The target was a bacterial VOC domain-containing protein, possibly represented here by a single domain. Its binding site combined a β-sheet surface, rich in aromatic and acidic side chains, with the surrounding loops.

Target sequence: MKIKGIVWLGTRTDRFEQMTDFCRDLLGLSQRLLEPGFAVFDLPNGDVLEVFGPQQSVNAFMDHPVAGFLVDDIAAARCEMEAKGIEFIVPIHGDFDDYRWTHFRAPDGFVYELTYSTSHPAIAE

Starting sequence of the 85-residue helical minibinder: MKREVDEEKVRKFLESNKEFYKLSDEDFEIWVEQALIFYGLPEKLSRALIRLFFNIMFDYFFDGKDPEEFEKRMKRIKKLAKKSQ

A model of the two together, with the target as the first chain:
């Protein structure tokens, strides 16, 4: 597998409005989406920052900011990582073609994201 | 390409797979496709909207969220998908 970068950061917080205001107003990030308990901010280089509210139990592992690694082939990367004993906690999510992600437990005991996106400059031609 | 929908089969599939995040990759892709069709969403969603879609599905299927709120959020995501595509 080939790691293309850390291109995603997710943070779960009960201070959702304060955090989304910070991202938009102080950091000046482009707000792609703002919905109850979920916000998406684009970075200039194609990276993404996401903010989650506290309500979803499936995000309970997000007691800290979570980094996402961009790979060139997510299925092959997962296969290689599993062969080395890395636990994946969900199937590969997303659509058929353009955007996929999954989550794994790293040796530090924390969950991280593995992602693929056809629109990210490190993948796009 | 237009997909034909057997509503009864799709409903049974979605209801029987409440732990859809534990499916094999192949079965999960089918589940996602059928769920999008069943709820009247576009075949493809933007990156932000596909993540929102999964947040809504998790809230409903695993956190026991209000069915009325679920329908409201599904209407909202359909509107966003039409606007931002």
């Amino acid at each position: 597998m080939k790691i293309k970068g850390i291109v995603w950061l997710g943070t779960r917080t009960d201070r959702f409005e304060q955090m989304t205001d910070f991202c938009r107003d102080l950091l000046g990030l482009s707000q792609r989406l703002l919905e109850p308990g979920f916000a998406v901010f684009d970075l200039p280089n194609g990276d993404v920052l996401e903010v989650f509210g506290p309500q979803q139990s499936v995000n309970a592992f997000m007691d800290h900011p979570v980094a996402g690694f961009l790979v060139d082939d997510i299925a092959a990367a997962r296969c290689e990582m599993e062969a080395k004993g890395i636990e994946f906690i969900v199937p590969i999510h997303g659509d058929f073609d353009d955007y996929r992600w999954t989550h794994f437990r790293a040796p530090d005991g924390f969950v991280y994201e593995l992602t693929y996106s056809t629109s990210h400059p490190a993948i796009a031609e | 390409m237009k997909r034909e929908v057997d509503e009864e089969k799709v409903r049974k599939f979605l209801e029987s797979n409440k732990e859809f995040y534990k499916l094999s990759d192949e079965d999960f892709e089918i589940w996602v496709e059928q769920a999008l069709i069943f709820y009247g969403l576009p075949e493809k969603l933007s990156r932000a909207l596909i993540r929102l879609f999964f947040n809504i599905m998790f809230d409903y299927f695993f956190d026991g969220k209000d069915p009325e709120e679920f329908e409201k959020r599904m209407k909202r995501i359909k509107k966003l998908a039409k606007k931002s595509q």

On the target, W8, F38, Y99 and W101 lay in strands along with the acidic E50 and E113, flanked by L33 and E35 and by loops spanning Q56–N59 and I89–D98. The binder's third helix supplied most of the initial interface. All structures were modeled, and every binding outcome below is a prediction from those models, not a measurement. Each mutant was compared with the template, the best design up to that point. Below, residues belong to the binder unless marked as the target's.

## Mutant 1

I50T with R76A was predicted to destabilize the complex greatly. In the template, I50 of helix 3 rested against target G94, Y99 and W101, while R76 of helix 4 formed a salt bridge with target E35. The mutant could not be placed reliably. A hydroxyl on an aromatic surface and a lost charge pair were both plausible costs.

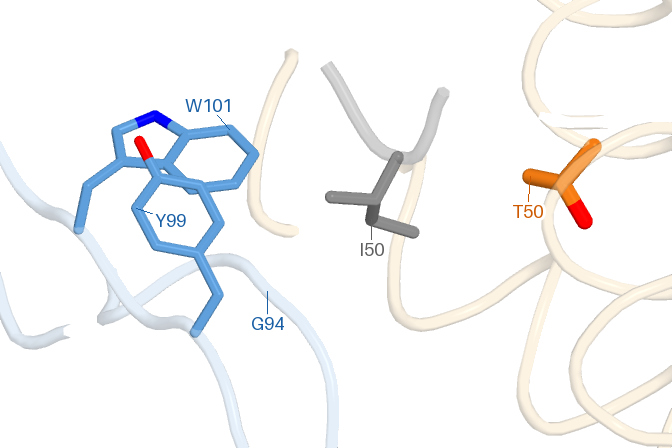
I50T overlaid on the template's pose near target G94, Y99 and W101, with the old side chain gray, the new one orange and target residues blue. Each close-up shows one of several predicted models, with close polar atoms joined by dashes; the text counts only contacts that most of the models share.

## Mutant 2

E29Y and N55L gave a far poorer predicted binder. E29 in helix 2 had paired with target R100 and touched target F96, and N55 in helix 3 had lain against target Q56. Tyrosine could not preserve the salt bridge, and leucine may have suited its polar neighbor less well, but no dependable binding mode emerged to confirm either effect.

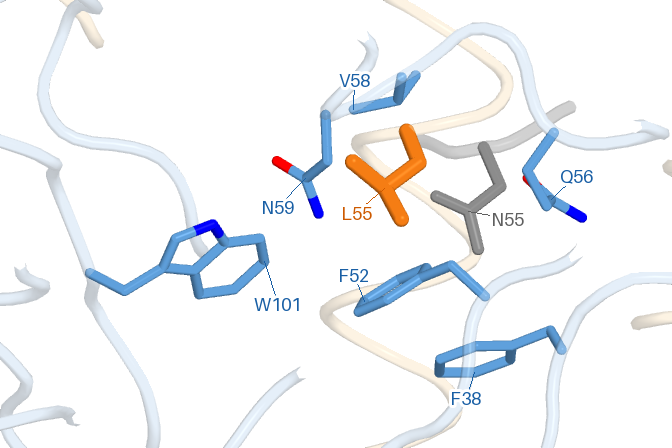
N55L among target F38, F52, Q56 and N59.

## Mutant 3

Combining F28N and R51Y was predicted to be strongly destabilizing. From helix 3, R51 had reached among the target's aromatic rings to form salt bridges with target E50 and E113, which neutral tyrosine could not reproduce. In helix 2, asparagine replaced a ring that had covered target P91, I92 and H93. The mutant's position remained uncertain.

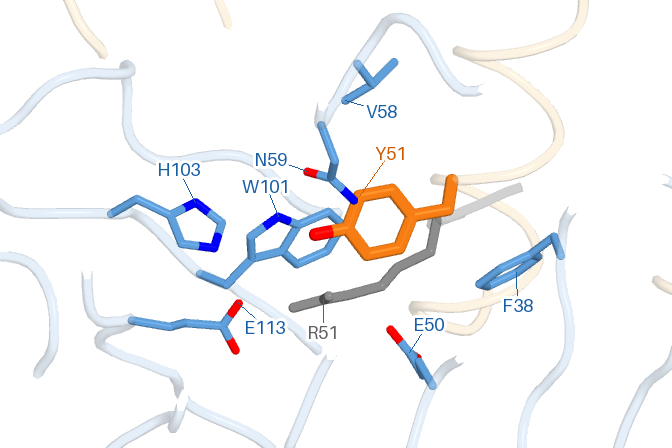
R51Y near target F38, E50, W101 and E113.

## Mutant 4

The mutant carrying E29L, L52F, D59V and D63H was a much poorer predicted binder. It removed the carboxylates through which E29 engaged target R100 and D63 engaged target S57, and made position 59, beside target Q56, nonpolar. Phenylalanine may also have fitted badly where L52 met target L33, E35 and F38, although no trustworthy model resulted.

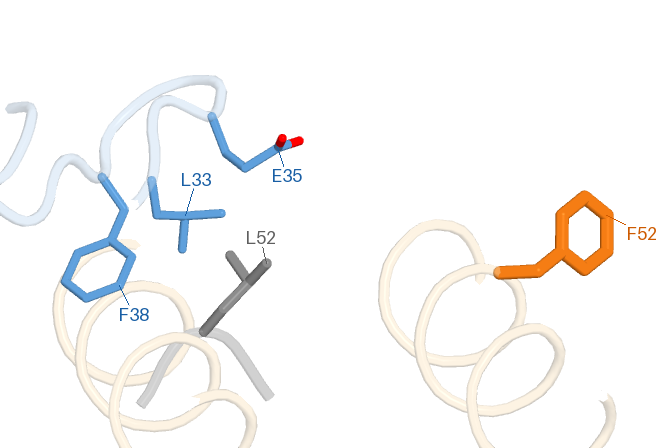
L52F overlaid on the template's pose beside target L33, E35 and F38.

## Mutant 5

A large predicted destabilization followed L23Y and L52N. The loop residue L23 had only grazed target P91, whereas L52 in helix 3 had nestled against target L33, E35 and F38. An amide probably matched that largely nonpolar patch poorly, but the mutant's orientation was unresolved and L23Y may have contributed.

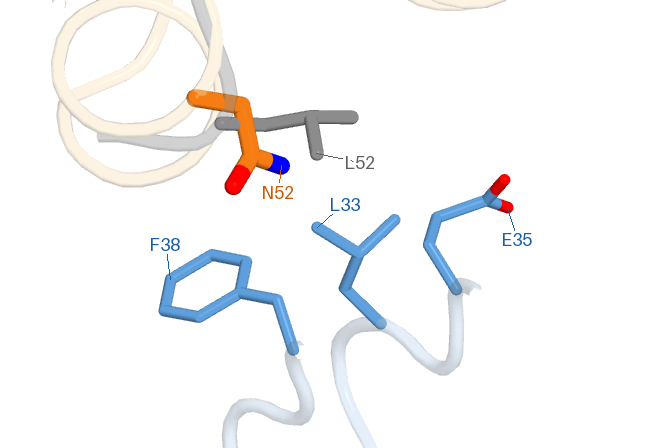
L52N superimposed on the template's pose, with target L33, E35 and F38.

## Mutant 6

Together, F28I, L52I, F54M and L80E produced a far poorer predicted binder. They removed the rings that had covered target P91–G94 and W101 and reshaped the side chain facing target F38. L80E in helix 4 also introduced a negative charge near target E35, where repulsion was likely. The new contacts could not be assigned.

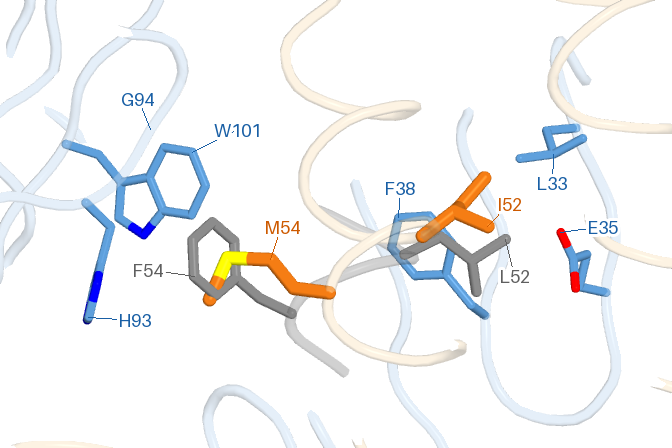
L52I and F54M with target L33, E35, F38, H93, G94 and W101.

## Mutant 7

D25G with D59Q was predicted to destabilize the complex. Glycine in helix 2 gave up a salt bridge to target R78 and a hydrogen bond to the backbone of target I92, and nearby F28 lost contact with target P91. Q59 gained hydrogen bonds to target Q56 and the backbone of target Q55, but these apparently did not compensate.

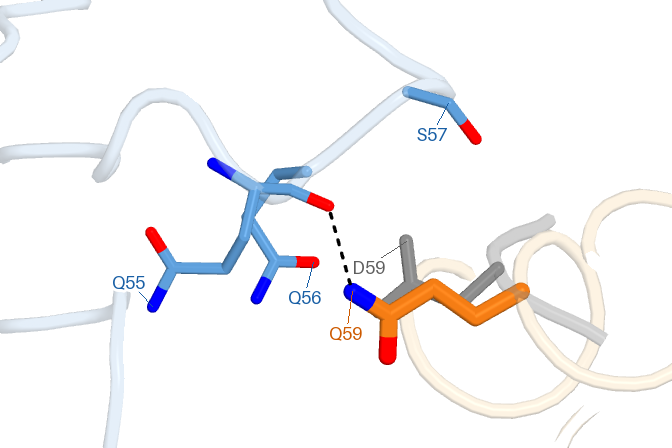
D59Q beside target Q55, Q56 and S57.

## Mutant 8

L23Y, D25N, A48L and L80E made a much poorer predicted binder. Leucine may have crowded the spot where the small A48 of helix 3 met target L33 and V40. D25N neutralized the partner of target R78, and L80E again set an acid near target E35. Without a credible model, these explanations remained tentative.

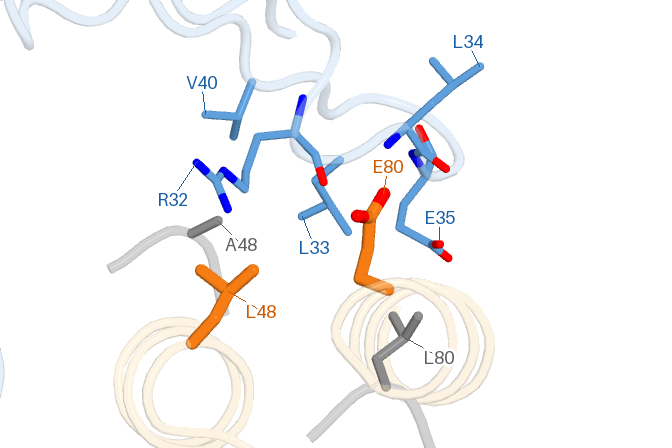
A48L and L80E overlaid on the template's pose near target R32, L33, E35 and V40.

## Mutant 9

The pair L52I and L80F was predicted to destabilize the complex severely. Both leucines had contacted target E35, and L52 had also met target L33 and F38. Since the replacements remained hydrophobic, shape was the likelier problem, through isoleucine's branching near the backbone or phenylalanine's bulk. The mutant had no well-defined placement.

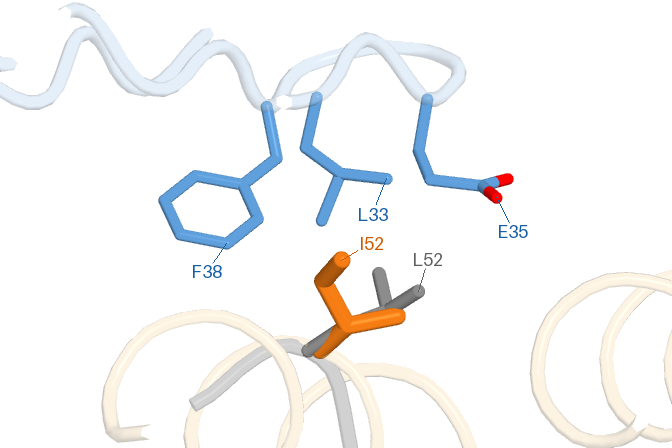
L52I next to target L33, E35 and F38.

## Mutant 10

With D25W, K44R, R51N and N55I, the design became a far poorer predicted binder. K44R kept the charge facing target D97 and D98, but D25W removed the one facing target R78, and N55I removed an amide beside target Q56. Asparagine was presumably too short, as well as uncharged, to replace R51 at target E50 and E113. The binding geometry was uncertain.

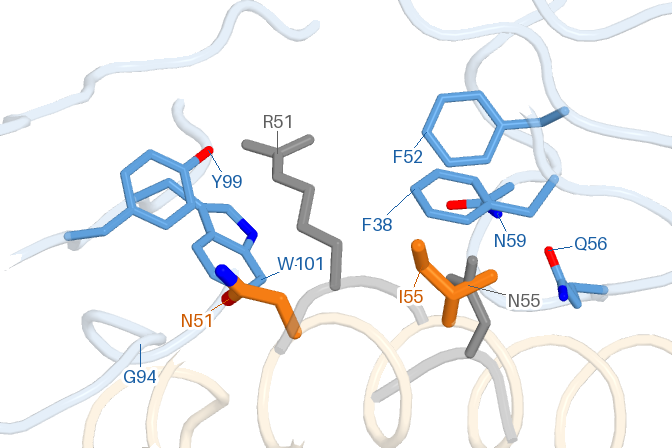
R51N and N55I superimposed on the template's pose among target F38, F52, Q56, Y99 and W101.

## Mutant 11

S16A with D59N was predicted to stabilize the complex, and this mutant became the template. N59 in helix 3 kept its contact with target Q56 and added a hydrogen bond to it, while A16 in helix 1 brushed target P91.

The binder also shifted, bringing V5, K9 and V10 onto target F96 as D25 lost its bonds to target R78 and I92. Alanine favors helices, and a neutral amide may have suited this acidic site better than aspartate, but neither mutation was tested alone.

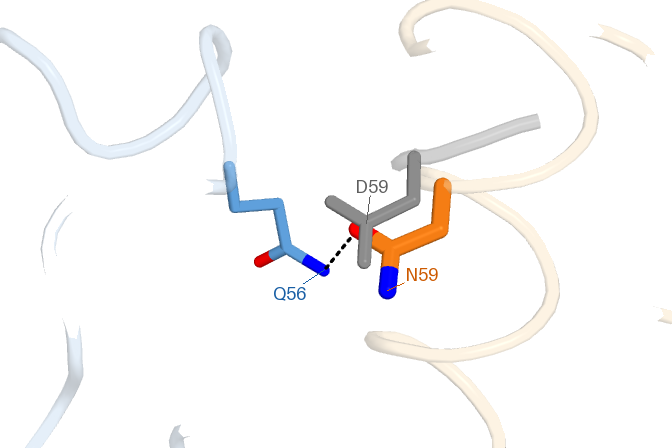
D59N beside target Q56.

## Mutant 12

Y21Q, R51K, F54P and D63S yielded a much poorer predicted binder. Proline probably disturbed helix 3 while removing the ring that had lain on target H93, G94 and W101. Lysine retained the charge facing target E50 and E113 but lacked arginine's broad hydrogen-bonding group. The bonds from Y21 to target H93 and D63 to target S57 were also at risk, though the mutant could not be positioned with confidence.

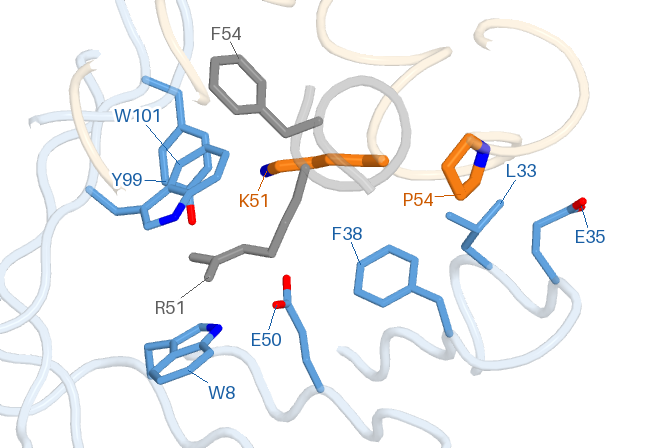
R51K and F54P overlaid on the template's pose, with target W8, F38, E50, Y99 and W101.

## Mutant 13

M1G, R3G, I50V and F58L gave a better predicted binder and were all carried forward. V50 kept isoleucine's contacts with target G94, D95, Y99 and W101. Valine resembles the threonine of mutant 1 in size, suggesting that this surface tolerated a smaller residue if it stayed nonpolar.

L58 held target V58 but released target H93, and R47 gained a salt bridge to target E113 and a hydrogen bond to target T115. Smaller side chains may have let helix 3 seat better, offsetting the lost contacts of R3 with target D95 and N17 with target P91 and I92. Neither N-terminal glycine made a steady contact.

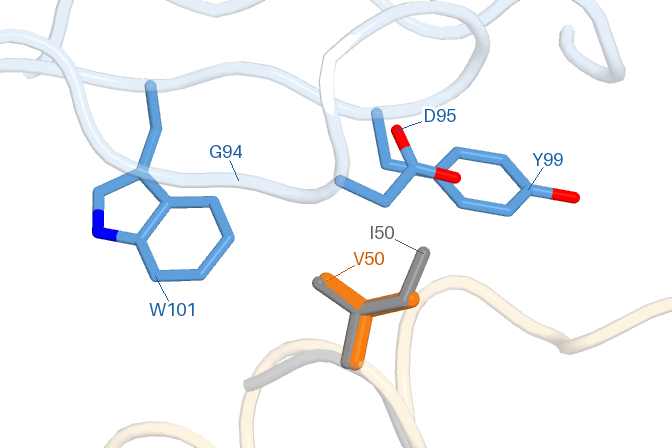
I50V with target G94, D95, Y99 and W101.

## Mutant 14

L45I and F54W were predicted to stabilize the complex, and both entered the template. Loop position 45 only skimmed target Y99 before and after. W54 kept phenylalanine's contacts with target H93 and W101, exchanged target V58 for G94, and hydrogen-bonded to that glycine's backbone. N17 also regained target P91 and I92. The indole, a broad ring with a hydrogen-bond donor, seemed the likelier contributor, although its effect was not isolated.

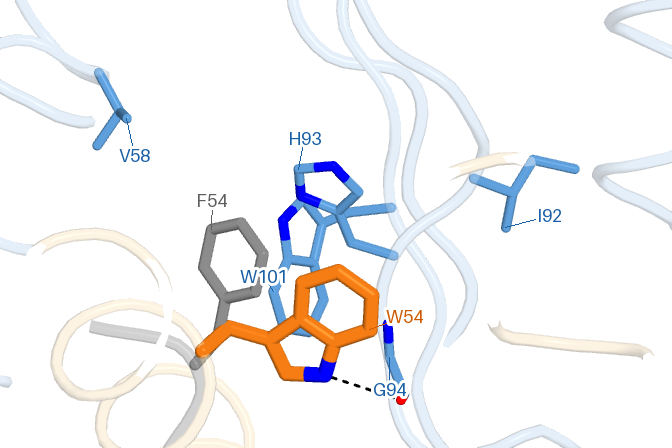
F54W among target V58, I92, H93, G94 and W101.

## Mutant 15

Introducing N17Q and E43K made a far poorer predicted binder. N17 in helix 1 had hydrogen-bonded to target H93 and the backbone of target I92, whereas the longer Q17 merely grazed target P91. K43, in a loop, scarcely reached target D95. Y39 also lost its hold on target G94 and D95, and A48 left target V40, suggesting a disturbance well beyond position 17.

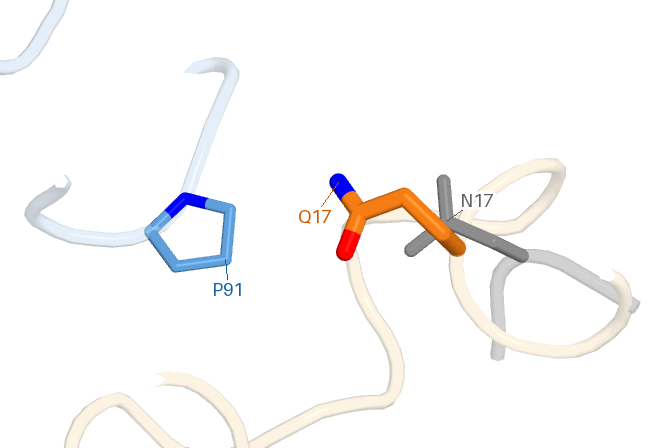
N17Q near target P91, with the template overlaid on the mutant's pose.

## Mutant 16

G3R with N55Q left the predicted stability essentially unchanged, and the template was retained. R3 formed a salt bridge with target D95 and touched target F96. Q55 turned glancing contacts into packing against target F38 and Q56, with a hydrogen bond to the latter, while L52 lost target L33. The contacts did not explain why these additions brought no benefit.

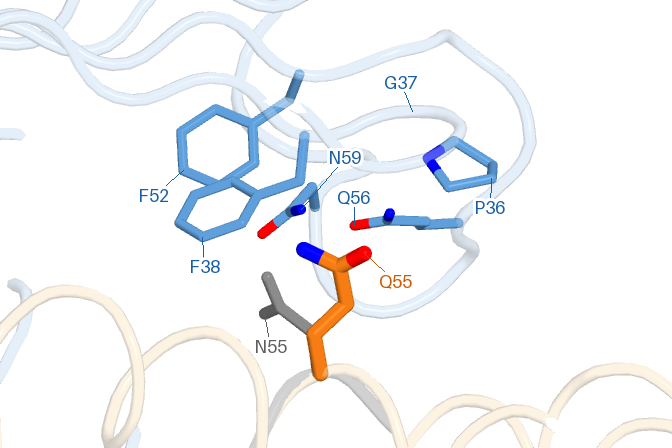
N55Q among target F38, F52, Q56 and N59.

## Mutant 17

R76Y and L80K, both in helix 4, were predicted to destabilize the complex. Y76 replaced the salt bridge to target E35 with a hydrogen bond, although R73 took over the charge pairing. L80 had covered target L33 and E35, but K80 made only marginal contact with target L33, so lost nonpolar packing may have been part of the cost.

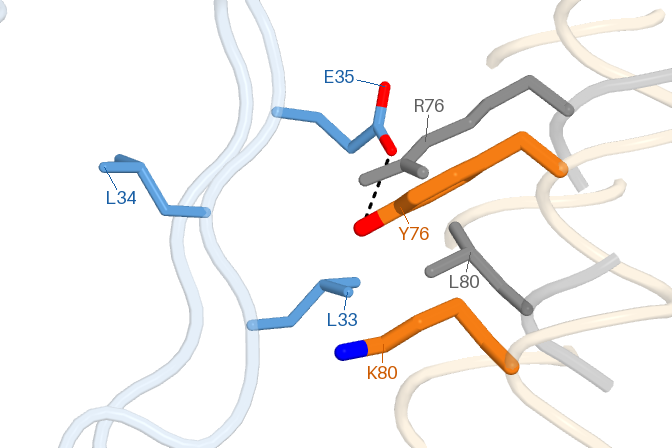
R76Y and L80K beside target L33, L34 and E35.

## Mutant 18

A poorer predicted binder resulted from K9L, A16I, Y39F and W54Y. Y54 preserved tryptophan's contacts, including the hydrogen bond, and I16 stayed on target P91. However, L9 lost the salt bridge to target D97 and most contact with target F96, while F39 in helix 2 lacked the hydroxyl that had bonded to the backbone of target G94. N17 also lost its bond to target I92. These polar losses offered the simplest explanation.

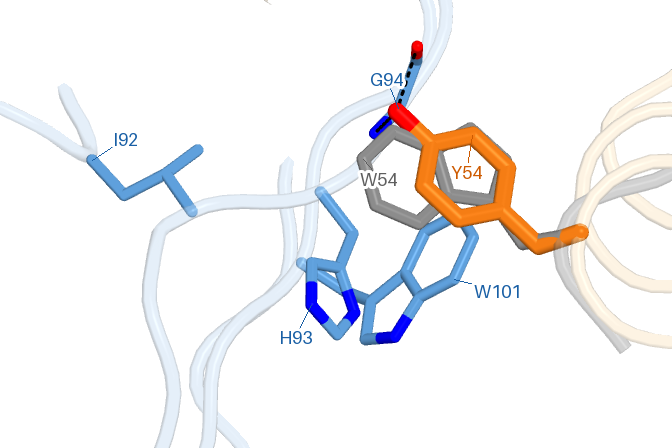
W54Y with target I92, H93, G94 and W101.

## Mutant 19

F13T with R51M was predicted to destabilize the complex greatly. F13 in helix 1 had spanned target I92, H93, G94 and F96, of which threonine reached only the last. M51 still lay against target F38 and W101 but could not pair with target E50 and E113. Y21 and Y39 also lost hydrogen bonds to the target's loop. Packing alone apparently could not replace arginine's charge, though F13T may have shared the blame.

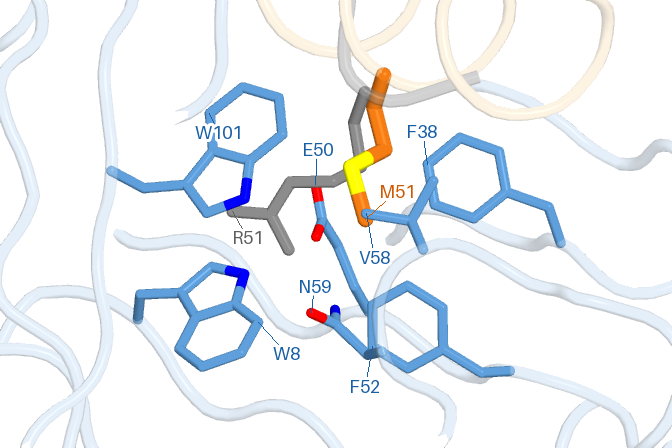
R51M among target W8, F38, E50, F52, V58 and W101.

## Final design

Mutant 14 was the best design overall and a far better predicted binder than the starting sequence, with a confidently modeled interface. It carried M1G, R3G, S16A, L45I, I50V, F54W, F58L and D59N.

Final sequence: GKGEVDEEKVRKFLEANKEFYKLSDEDFEIWVEQALIFYGLPEKISRALVRLFWNIMLNYFFDGKDPEEFEKRMKRIKKLAKKSQ

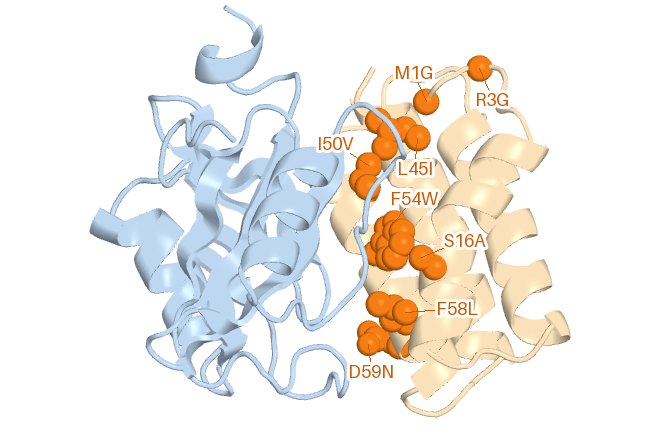
The final complex, with the target pale blue, the binder pale orange and side chains that differ from the start as orange spheres.

## What the predictions favored

Because every mutant combined mutations, preferences at single positions were inferred. At the center, the predictions favored arginines at 47 and 51, reaching past the target's aromatic rings to its E50 and E113. Around them, helix 3 was best served by a small residue at 48, a compact nonpolar one at 50, leucine at 52 and an aromatic hydrogen-bond donor at 54, facing target G94 and W101.

Along the target's I89–D98 loop, the favored arrangement combined packing by F13 and F20 with hydrogen bonds from N17, Y21 and Y39 and a salt bridge from K9. At target L33 and E35, it paired nonpolar L80 with positively charged R76.

The predictions argued against replacing R51, making positions 13, 50 or 52 polar, charging position 80, putting proline in helix 3, or removing the donors at 17 and 39. Extra contacts from positions 3 and 55 brought no predicted gain.